# Tracing changes in an antibody Fv against a bacterial ribosomal subunit interface protein

Target, bacterial ribosomal subunit interface protein: MRVSIAARSFKASNKLQDYATTEVQRLKKYFDNIIDCDIILSYQKENKTCEILLTVYGTVLKAKDQKDDFYKSINSTVNKLEQQVKKYKQKMRKR

Starting Fv, numbered sequentially along each chain: VH: QVQLVQSGAEVKKPGASVKVSCKAFGYTDTRSLMHWVRQAPGQGLEWVGWIHLKFGKPNYAQKFQGRVTMTRDTSISTAYMELSRLRSDDTAVYYCARTDYRIGAMDIWGQGTMVTVSS VL: DIQMTQSPSSVSASVGDRVTIACRASESVNNYLNWYQQRPGKAPQLLIYAASNLHSGVPSRFSGSGSGTDFTLTINSLQPEDFATYYCQQFASLPPTFGGGTKLEIK

Backbone model:
């Protein structure tokens, strides 16, 4: 799985980038063909937004969340994606 | 039943641009990817790129990066591929093809659009 | 990029024959391998997805097998309408890549 991180209008610390990368790696335990993971970090005032586009075998899955802290927004967004990945894998089997 | 209908054949000079359309008839799941695949006369299939129909984010083959633009207009169920700075080796049939997101394969193809680039 | 190599590049066979077409990936694609048929002058059509699953409406004389790097498309009891070019395609990695094709000619 290739991971890319884009920070809009700020420079993400190495610690933040490492956290984001580590968190998205958890998704691999649910699906063996996650091709690409694009992480987009942005903020306005106190709202820190994480948006993740996950390229899988047949489509792209997307989740987005905002919190007062990037670590929280990343974690919440990855949790949303985890549910989407599990659901997607079940739909593939039912075809 | 979904059907993809492409715009008609085009003849262009080197250096020009071409924009091919691909209109979907019937239900199209917006979770699907719309691919563009080309085939030069007598040659095999070459992937150009895709666009995600819901999110509108494209992904291009490196060979076409900087020359190709893929867009869609959800209000008319139409995807577009524009190729700029055309050269003679861009002469090909250009297909749009939808991926069924559940099976990960291009299960519905347009009829193809012949683009001829000649001086 | 993952390179897809098809063999043979062409094959000539009679109606009723069993034909086997090979596809080899330069690195593992697991089972994320599709097969397409293209009749002359027509758009490609999906035959097989995920290495071995027959697409709806495809005759049962077609079958796919393999995983990892080596894949096979088999046509049992070849029919006249099977005159076409066959392509494998991987979607395990970006970019998606096609094999060079196998042209099947009916004697």
């Amino acid at each position: 799985m290739r991971v890319s991180i884009a920070a809009r209008s700020f420079k993400a610390s190495n610690k933040l980038q490492d956290y984001a990368t580590t968190e998205v790696q958890r998704l691999k335990k649910y699906f063996d063909n996650i091709i690409d993971c694009d992480i987009i970090l942005s903020y306005q005032k106190e709202n820190k937004t994480c948006e993740i586009l996950l390229t899988v075998y047949g489509t792209v899955l997307k989740a987005k969340d905002q919190k007062d802290d990037f670590y929280k927004s990343i974690n919440s967004t990855v949790n949303k994606l985890e549910q989407q990945v599990k659901k997607y894998k079940q739909k593939m089997r039912k075809r | 039943q979904v059907q993809l209908v492409q715009s008609g054949a085009e003849v262009k000079k080197p250096g020009a641009s071409v924009k091919v359309s691909c209109k979907a008839f019937g239900y199209t799941d917006t979770r699907s990817l719309m691919h563009w695949v080309r085939q030069a006369p007598g040659q095999g299939l070459e992937w150009v790129g895709w666009i995600h129909l819901k999110f509108g984010k494209p992904n291009y083959a490196q060979k076409f990066q900087g020359r190709v633009t893929m867009t869609r207009d959800t209000s008319i169920s139409t995807a577009y591929m524009e190729l700029s700075r055309l050269r003679s080796d861009d002469t090909a049939v250009y297909y749009c093809a939808r991926t069924d997101y559940r099976i990960g394969a291009m299960d519905i193809w347009g009829q193809g659009t012949m683009v001829t680039v000649s001086s | 990029d993952i390179q897809m190599t098809q063999s043979p590049s062409s094959v000539s066979a009679s109606v009723g024959d069993r034909v086997t077409i090979a596809c080899r990936a330069s690195e593992s694609v697991n089972n994320y391998l599709n097969w397409y048929q293209q009749r002359p002058g027509k758009a490609p059509q999906l035959l097989i997805y995920a290495a071995s699953n027959l697409h709806s409406g495809v005759p049962s004389r077609f079958s796919g097998s393999g995983s990892g790097t080596d894949f096979t498309l088999t046509i049992n009891s070849l029919q006249p309408e099977d005159f076409a070019t066959y392509y494998c395609q991987q979607f395990a990695s970006l970019p998606p890549t096609f094999g060079g094709g196998t042209k099947l000619e009916i004697k």

All structures and binding outcomes here were predicted by computation, and none was measured.

## Trial 1: VH G104F + VL L33M

The VH G104F + VL L33M variant was predicted to be far less able to bind than the parent sequence. VH G104 had grazed target Y57 and G58, and VL L33 had grazed Y57. The variant could not be placed reliably on the target. A rigid ring replacing glycine may have crowded the interface, though neither change was tested alone. Both were dropped.

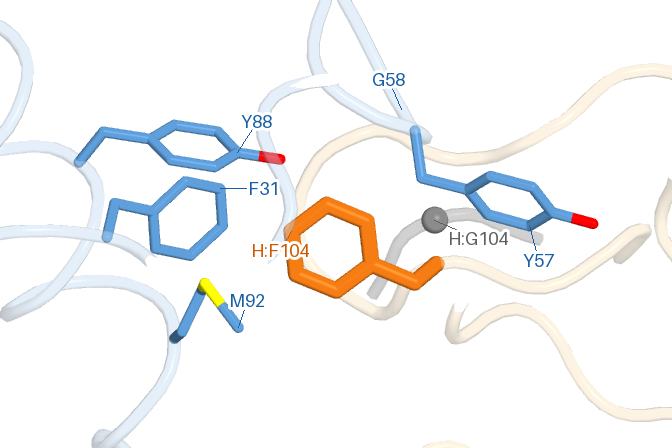
VH G104F near target Y57, G58, Y88 and M92, with the old side chain gray, the new one orange and target residues blue. Dashes in these pictures mark polar contacts in a single prediction; the text follows the consensus of the predictions, so the two can differ.

## Trial 2: VH H52I + VL Y32L

For VH H52I + VL Y32L, the prediction was strongly unfavorable, and neither change was kept. VH H52 had hydrogen-bonded to target T59, while VL Y32 had hydrogen-bonded to target D32 and rested against N33 and Y57. Aliphatic side chains cannot make those bonds, which may explain why no dependable complex emerged.

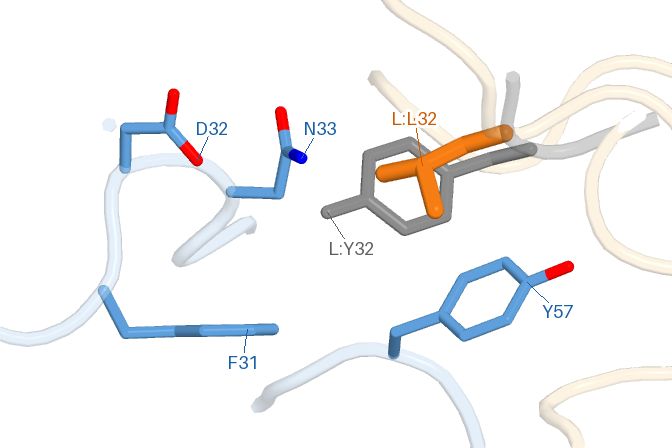
VL Y32L beside target F31, D32, N33 and Y57.

## Trial 3: VH R31N+F55Y+R102Y + VL F91Y

Introducing VH R31N+F55Y+R102Y + VL F91Y left predicted affinity about the same, so the parent sequence stayed. Replacing the arginines removed positive charges near target K91 and R95, and VH Y102 lay against target Y88, K91 and R95. Other packing was lost, including VL residue 91 with target I35 and VL Y32 with target Y57. Gains and losses may have cancelled.

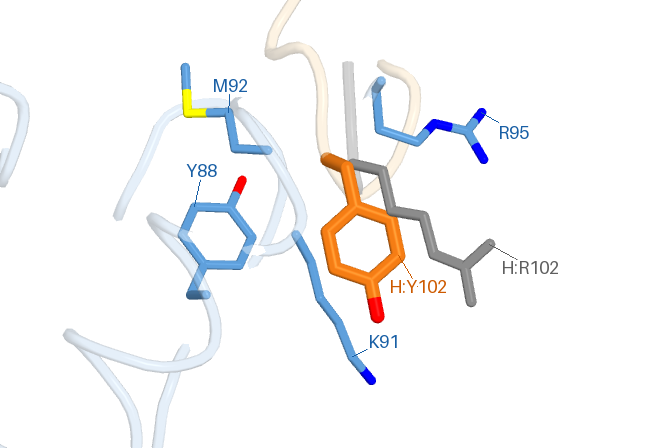
VH R102Y among target Y88, K91, M92 and R95.

## Trial 4: VH L33D + VL Y32F+Y49W+A50L

VH L33D + VL Y32F+Y49W+A50L was expected to leave the Fv much less able to bind, and was discarded. With no trustworthy model, only the old contacts offered clues. Aspartate put a charge where VH L33 had pressed on target T59, and VL Y32F removed the hydroxyl that probably bonded to target D32. The other changes enlarged residues at the margins of contact.

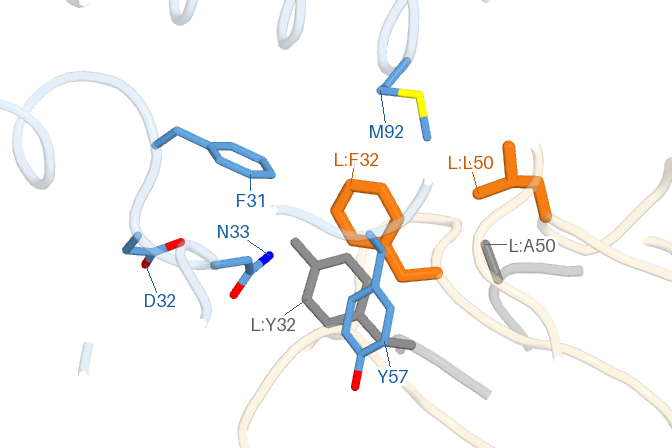
VL Y32F+A50L with target D32, N33, Y57 and M92.

## Trial 5: VH Y101G + VL N34F

The computed effect of VH Y101G + VL N34F was unfavorable, and the pair was set aside. Glycine removed the ring that had met target T59 and Y88, while phenylalanine could not keep the hydrogen bond from VL N34 to target Y57. Either loss could have mattered, but the new arrangement was too uncertain to tell.

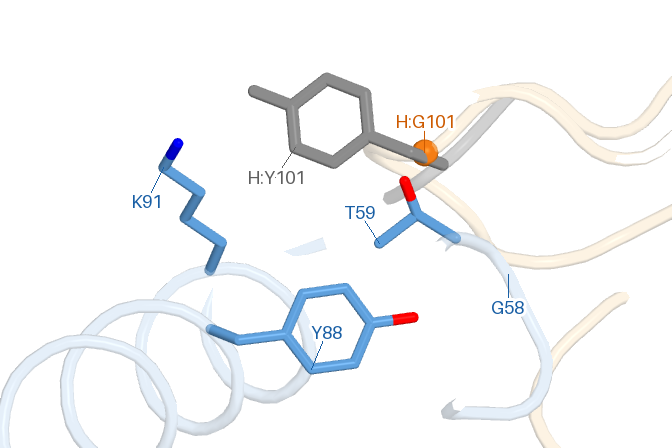
VH Y101G near target G58, T59, Y88 and K91.

## Trial 6: VH L33R + VL A92G

Introducing VH L33R + VL A92G sharply decreased predicted affinity, leaving the parent sequence in place. No reliable complex was obtained. VL A92 had only brushed target N33 and I35, whereas VH L33 had packed against target T59. Together with trial 4, this suggested that VH position 33 tolerated neither charge, perhaps because burying one means stripping away its water.

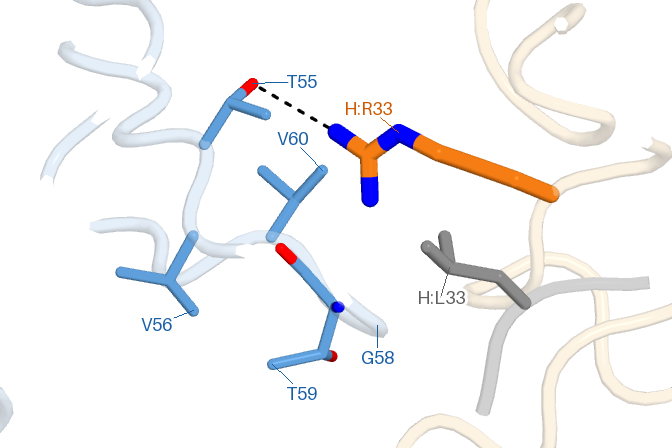
VH L33R beside target T55, G58, T59 and V60.

## Trial 7: VH Y101I+R102Y

The VH Y101I+R102Y variant was predicted to bind better and became the parent sequence. VH I101 kept the packing with target T59 and Y88, along with the backbone hydrogen bond to Y88. VH Y102 replaced a charge near target R95 with a ring lying against Y88, K91, M92 and R95, although VH I103 lost its contact with R95.

Lysine and arginine have long hydrocarbon stems on which a ring can rest, so tyrosine plausibly turned repulsion into packing. Still, R102Y had brought no net gain in trial 3, so the accompanying changes evidently mattered.

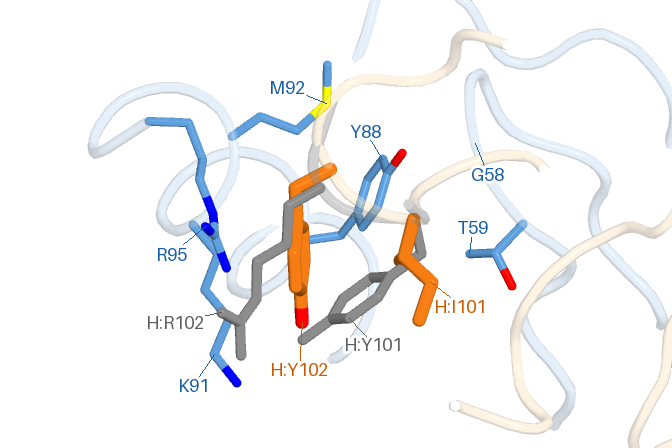
VH Y101I+R102Y with target T59, Y88, K91, M92 and R95.

## Trial 8: VH G104L + VL F91N

VH G104L + VL F91N was predicted to be unfavorable for binding and was not retained. VH L104 reached target M92, and VH L33 and W50 gained contacts. However, VL N91 kept only target Y57, losing the packing with I35 and the backbone hydrogen bond to N33, and VL Y32 also left Y57. Losing the ring at VL position 91 may have outweighed the gains.

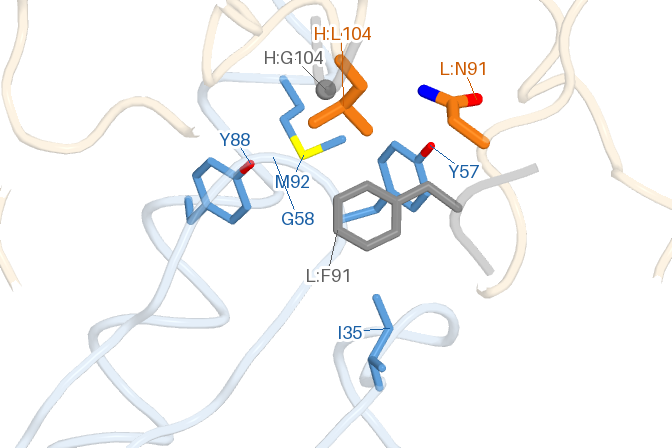
VH G104L + VL F91N with target I35, Y57, G58 and M92.

## Trial 9: VH F55V+Y102E

Introducing VH F55V+Y102E greatly lowered modelled affinity, and both changes were dropped. VH F55 had covered target V60 and K62, and VH Y102 had lain along the target helix. Glutamate might seem a natural partner for target K91 and R95, but no convincing complex resulted. Any attraction apparently failed to repay the loss of both rings.

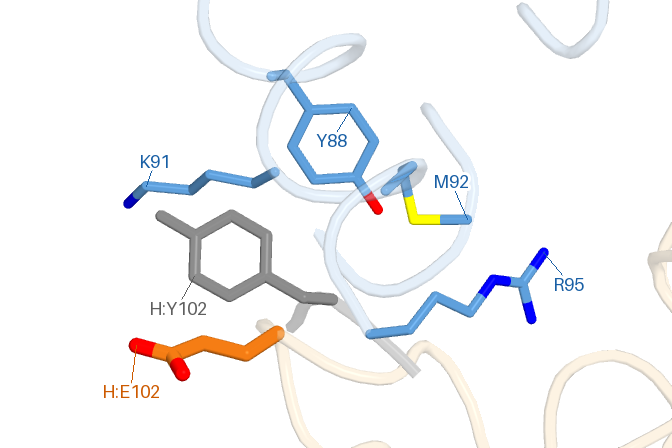
VH Y102E among target Y88, K91, M92 and R95.

## Trial 10: VH R31N+F55Y+T99S+I101E

The VH R31N+F55Y+T99S+I101E variant was expected to bind less well, so the parent sequence stood. VH N31 and Y55 preserved their predecessors' contacts. VH S99 only skimmed target G58, and VH E101 kept the backbone hydrogen bond to target Y88 but stopped packing against it. Looser packing at these last two positions was a plausible cause.

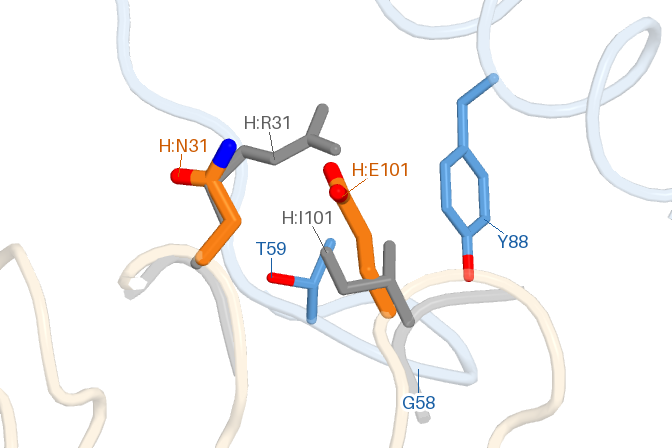
VH R31N+I101E near target G58, T59 and Y88.

## Trial 11: VH F55W+I101N

For VH F55W+I101N, the computed verdict was strongly unfavorable, and neither change was carried forward. The variant's position on the target was unresolved. Tryptophan may have been too large beside target V60 and K62, or polar asparagine may have been a poor substitute for isoleucine against target T59 and Y88.

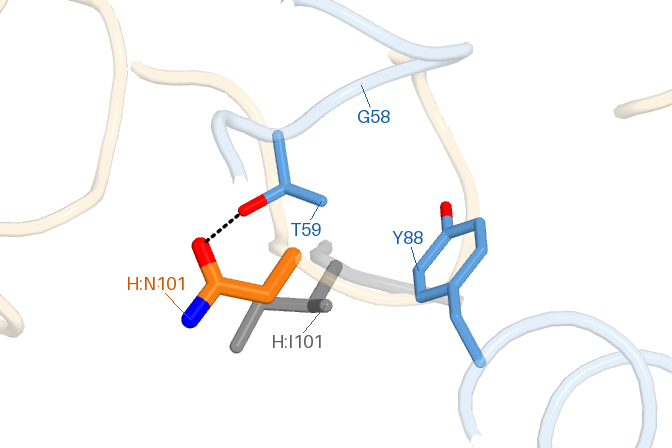
VH I101N beside target G58, T59 and Y88.

## Trial 12: VH L33F+G104Q + VL F91Y+A92S

Introducing VH L33F+G104Q + VL F91Y+A92S increased predicted affinity, giving a new parent sequence. Where leucine had met only target T59, VH F33 spanned Y57 through V60. VH Q104 reached target Y57 and M92, and VH H35, W50 and T99 also closed around Y57. VL Y91 kept its contact with Y57 and its backbone hydrogen bond to target N33, while VL S92 stayed peripheral.

The fuller enclosure of Y57 probably outweighed the losses, which included the hydrogen bond from VH H52 to target T59. No single change could be credited.

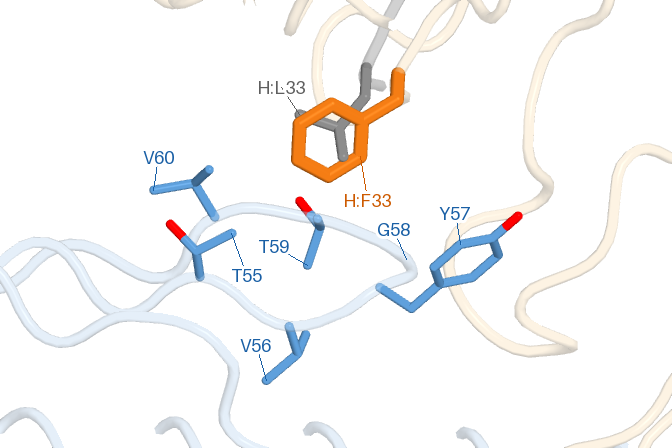
VH L33F alongside target T55 through V60.

## Trial 13: VH K57V + VL Y91H

The VH K57V + VL Y91H variant was predicted to bind about as well as the parent sequence, which was retained. The salt bridge from VH K57 to target D38 disappeared. VL H91 stayed against target Y57 but lost the backbone hydrogen bond to N33. Either these polar links contributed little, or a new hydrogen bond from VH Q104 to target Y88 compensated.

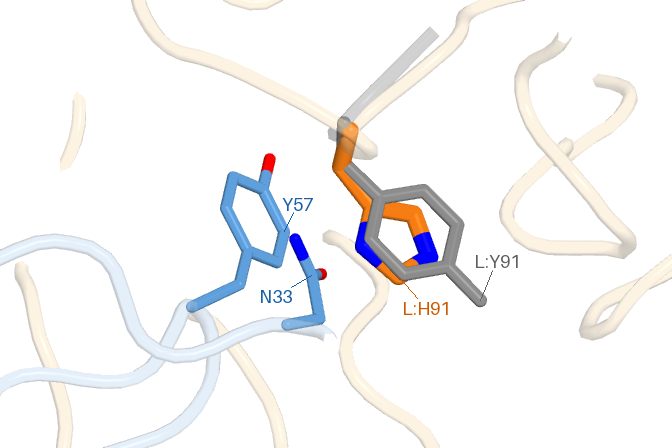
VL Y91H with target N33 and Y57.

## Trial 14: VH D100N+Y102R

The prediction for VH D100N+Y102R was unfavorable, and the pair was discarded. VH D100, which began in a salt bridge with target R95, by now made only glancing contact, and N100 made no lasting one. VH R102 reached target K91 and K94, hydrogen-bonding to the K94 backbone, but gave up Y88, M92 and R95. This supported the inference that a neutral ring suited the positively charged patch.

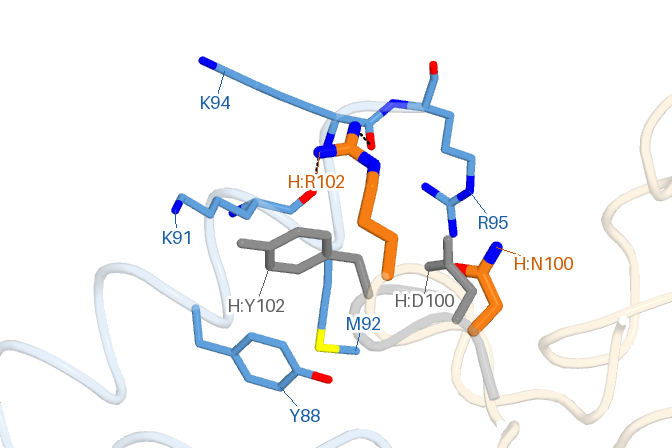
VH D100N+Y102R with target Y88, K91, M92, K94 and R95.

## Trial 15: VH Y102D+I103E+Q104Y + VL S92Y

Introducing VH Y102D+I103E+Q104Y + VL S92Y decreased predicted affinity steeply, and the parent sequence remained. No credible complex was available to inspect. Acids replaced VH Y102 and I103, which had both packed against target R95, and a ring replaced VH Q104 beside target Y57 and M92. These changes echoed trials 9 and 1, though added bulk at VL position 92 may also have contributed.

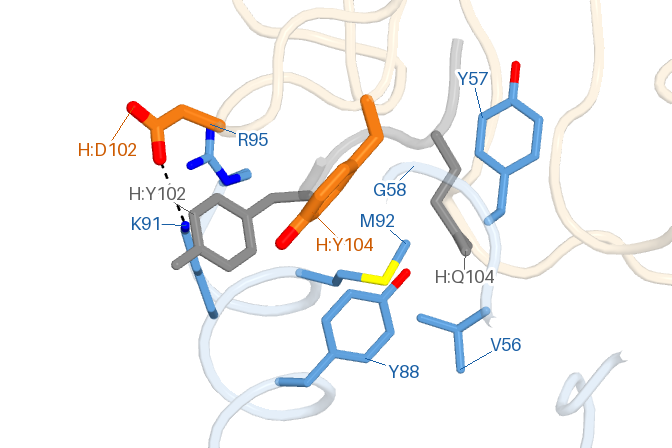
VH Y102D+Q104Y near target Y57, Y88, K91, M92 and R95.

## The final design

The best design came from trial 12 and carried VH L33F+Y101I+R102Y+G104Q + VL F91Y+A92S. It was predicted to bind far better than the start, with moderate confidence in the modelled interface.

Final sequence: VH: QVQLVQSGAEVKKPGASVKVSCKAFGYTDTRSFMHWVRQAPGQGLEWVGWIHLKFGKPNYAQKFQGRVTMTRDTSISTAYMELSRLRSDDTAVYYCARTDIYIQAMDIWGQGTMVTVSS VL: DIQMTQSPSSVSASVGDRVTIACRASESVNNYLNWYQQRPGKAPQLLIYAASNLHSGVPSRFSGSGSGTDFTLTINSLQPEDFATYYCQQYSSLPPTFGGGTKLEIK

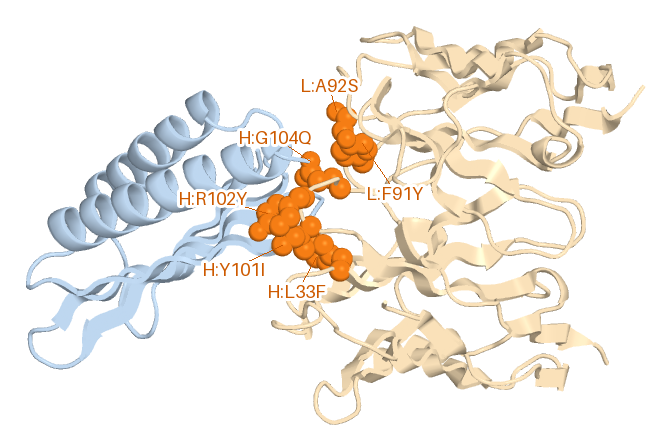
The whole final complex, with the target pale blue, the binder pale orange and side chains that differ from the start as orange spheres.

## What this target wants from a binder

Because changes always came in groups, these preferences are inferences. The predictions favored enclosing target Y57 and covering G58 through V60, using phenylalanine at VH 33, flexible glutamine at VH 104 and a ring at VL 91. Around target Y88 through R95, they favored hydrophobic isoleucine at VH 101 and tyrosine at VH 102. They also favored keeping VH H52 and F55 over target V60, and VL Y32 hydrogen-bonded to target D32. The salt bridge from VH K57 appeared more dispensable.

The predictions argued against charge at VH 33, aromatic bulk at VH 104, glycine or polar side chains at VH 101, and valine or tryptophan at VH 55. They also disfavored trading VH Y102 for a charged residue, even an acid that seemed to complement the target's charge.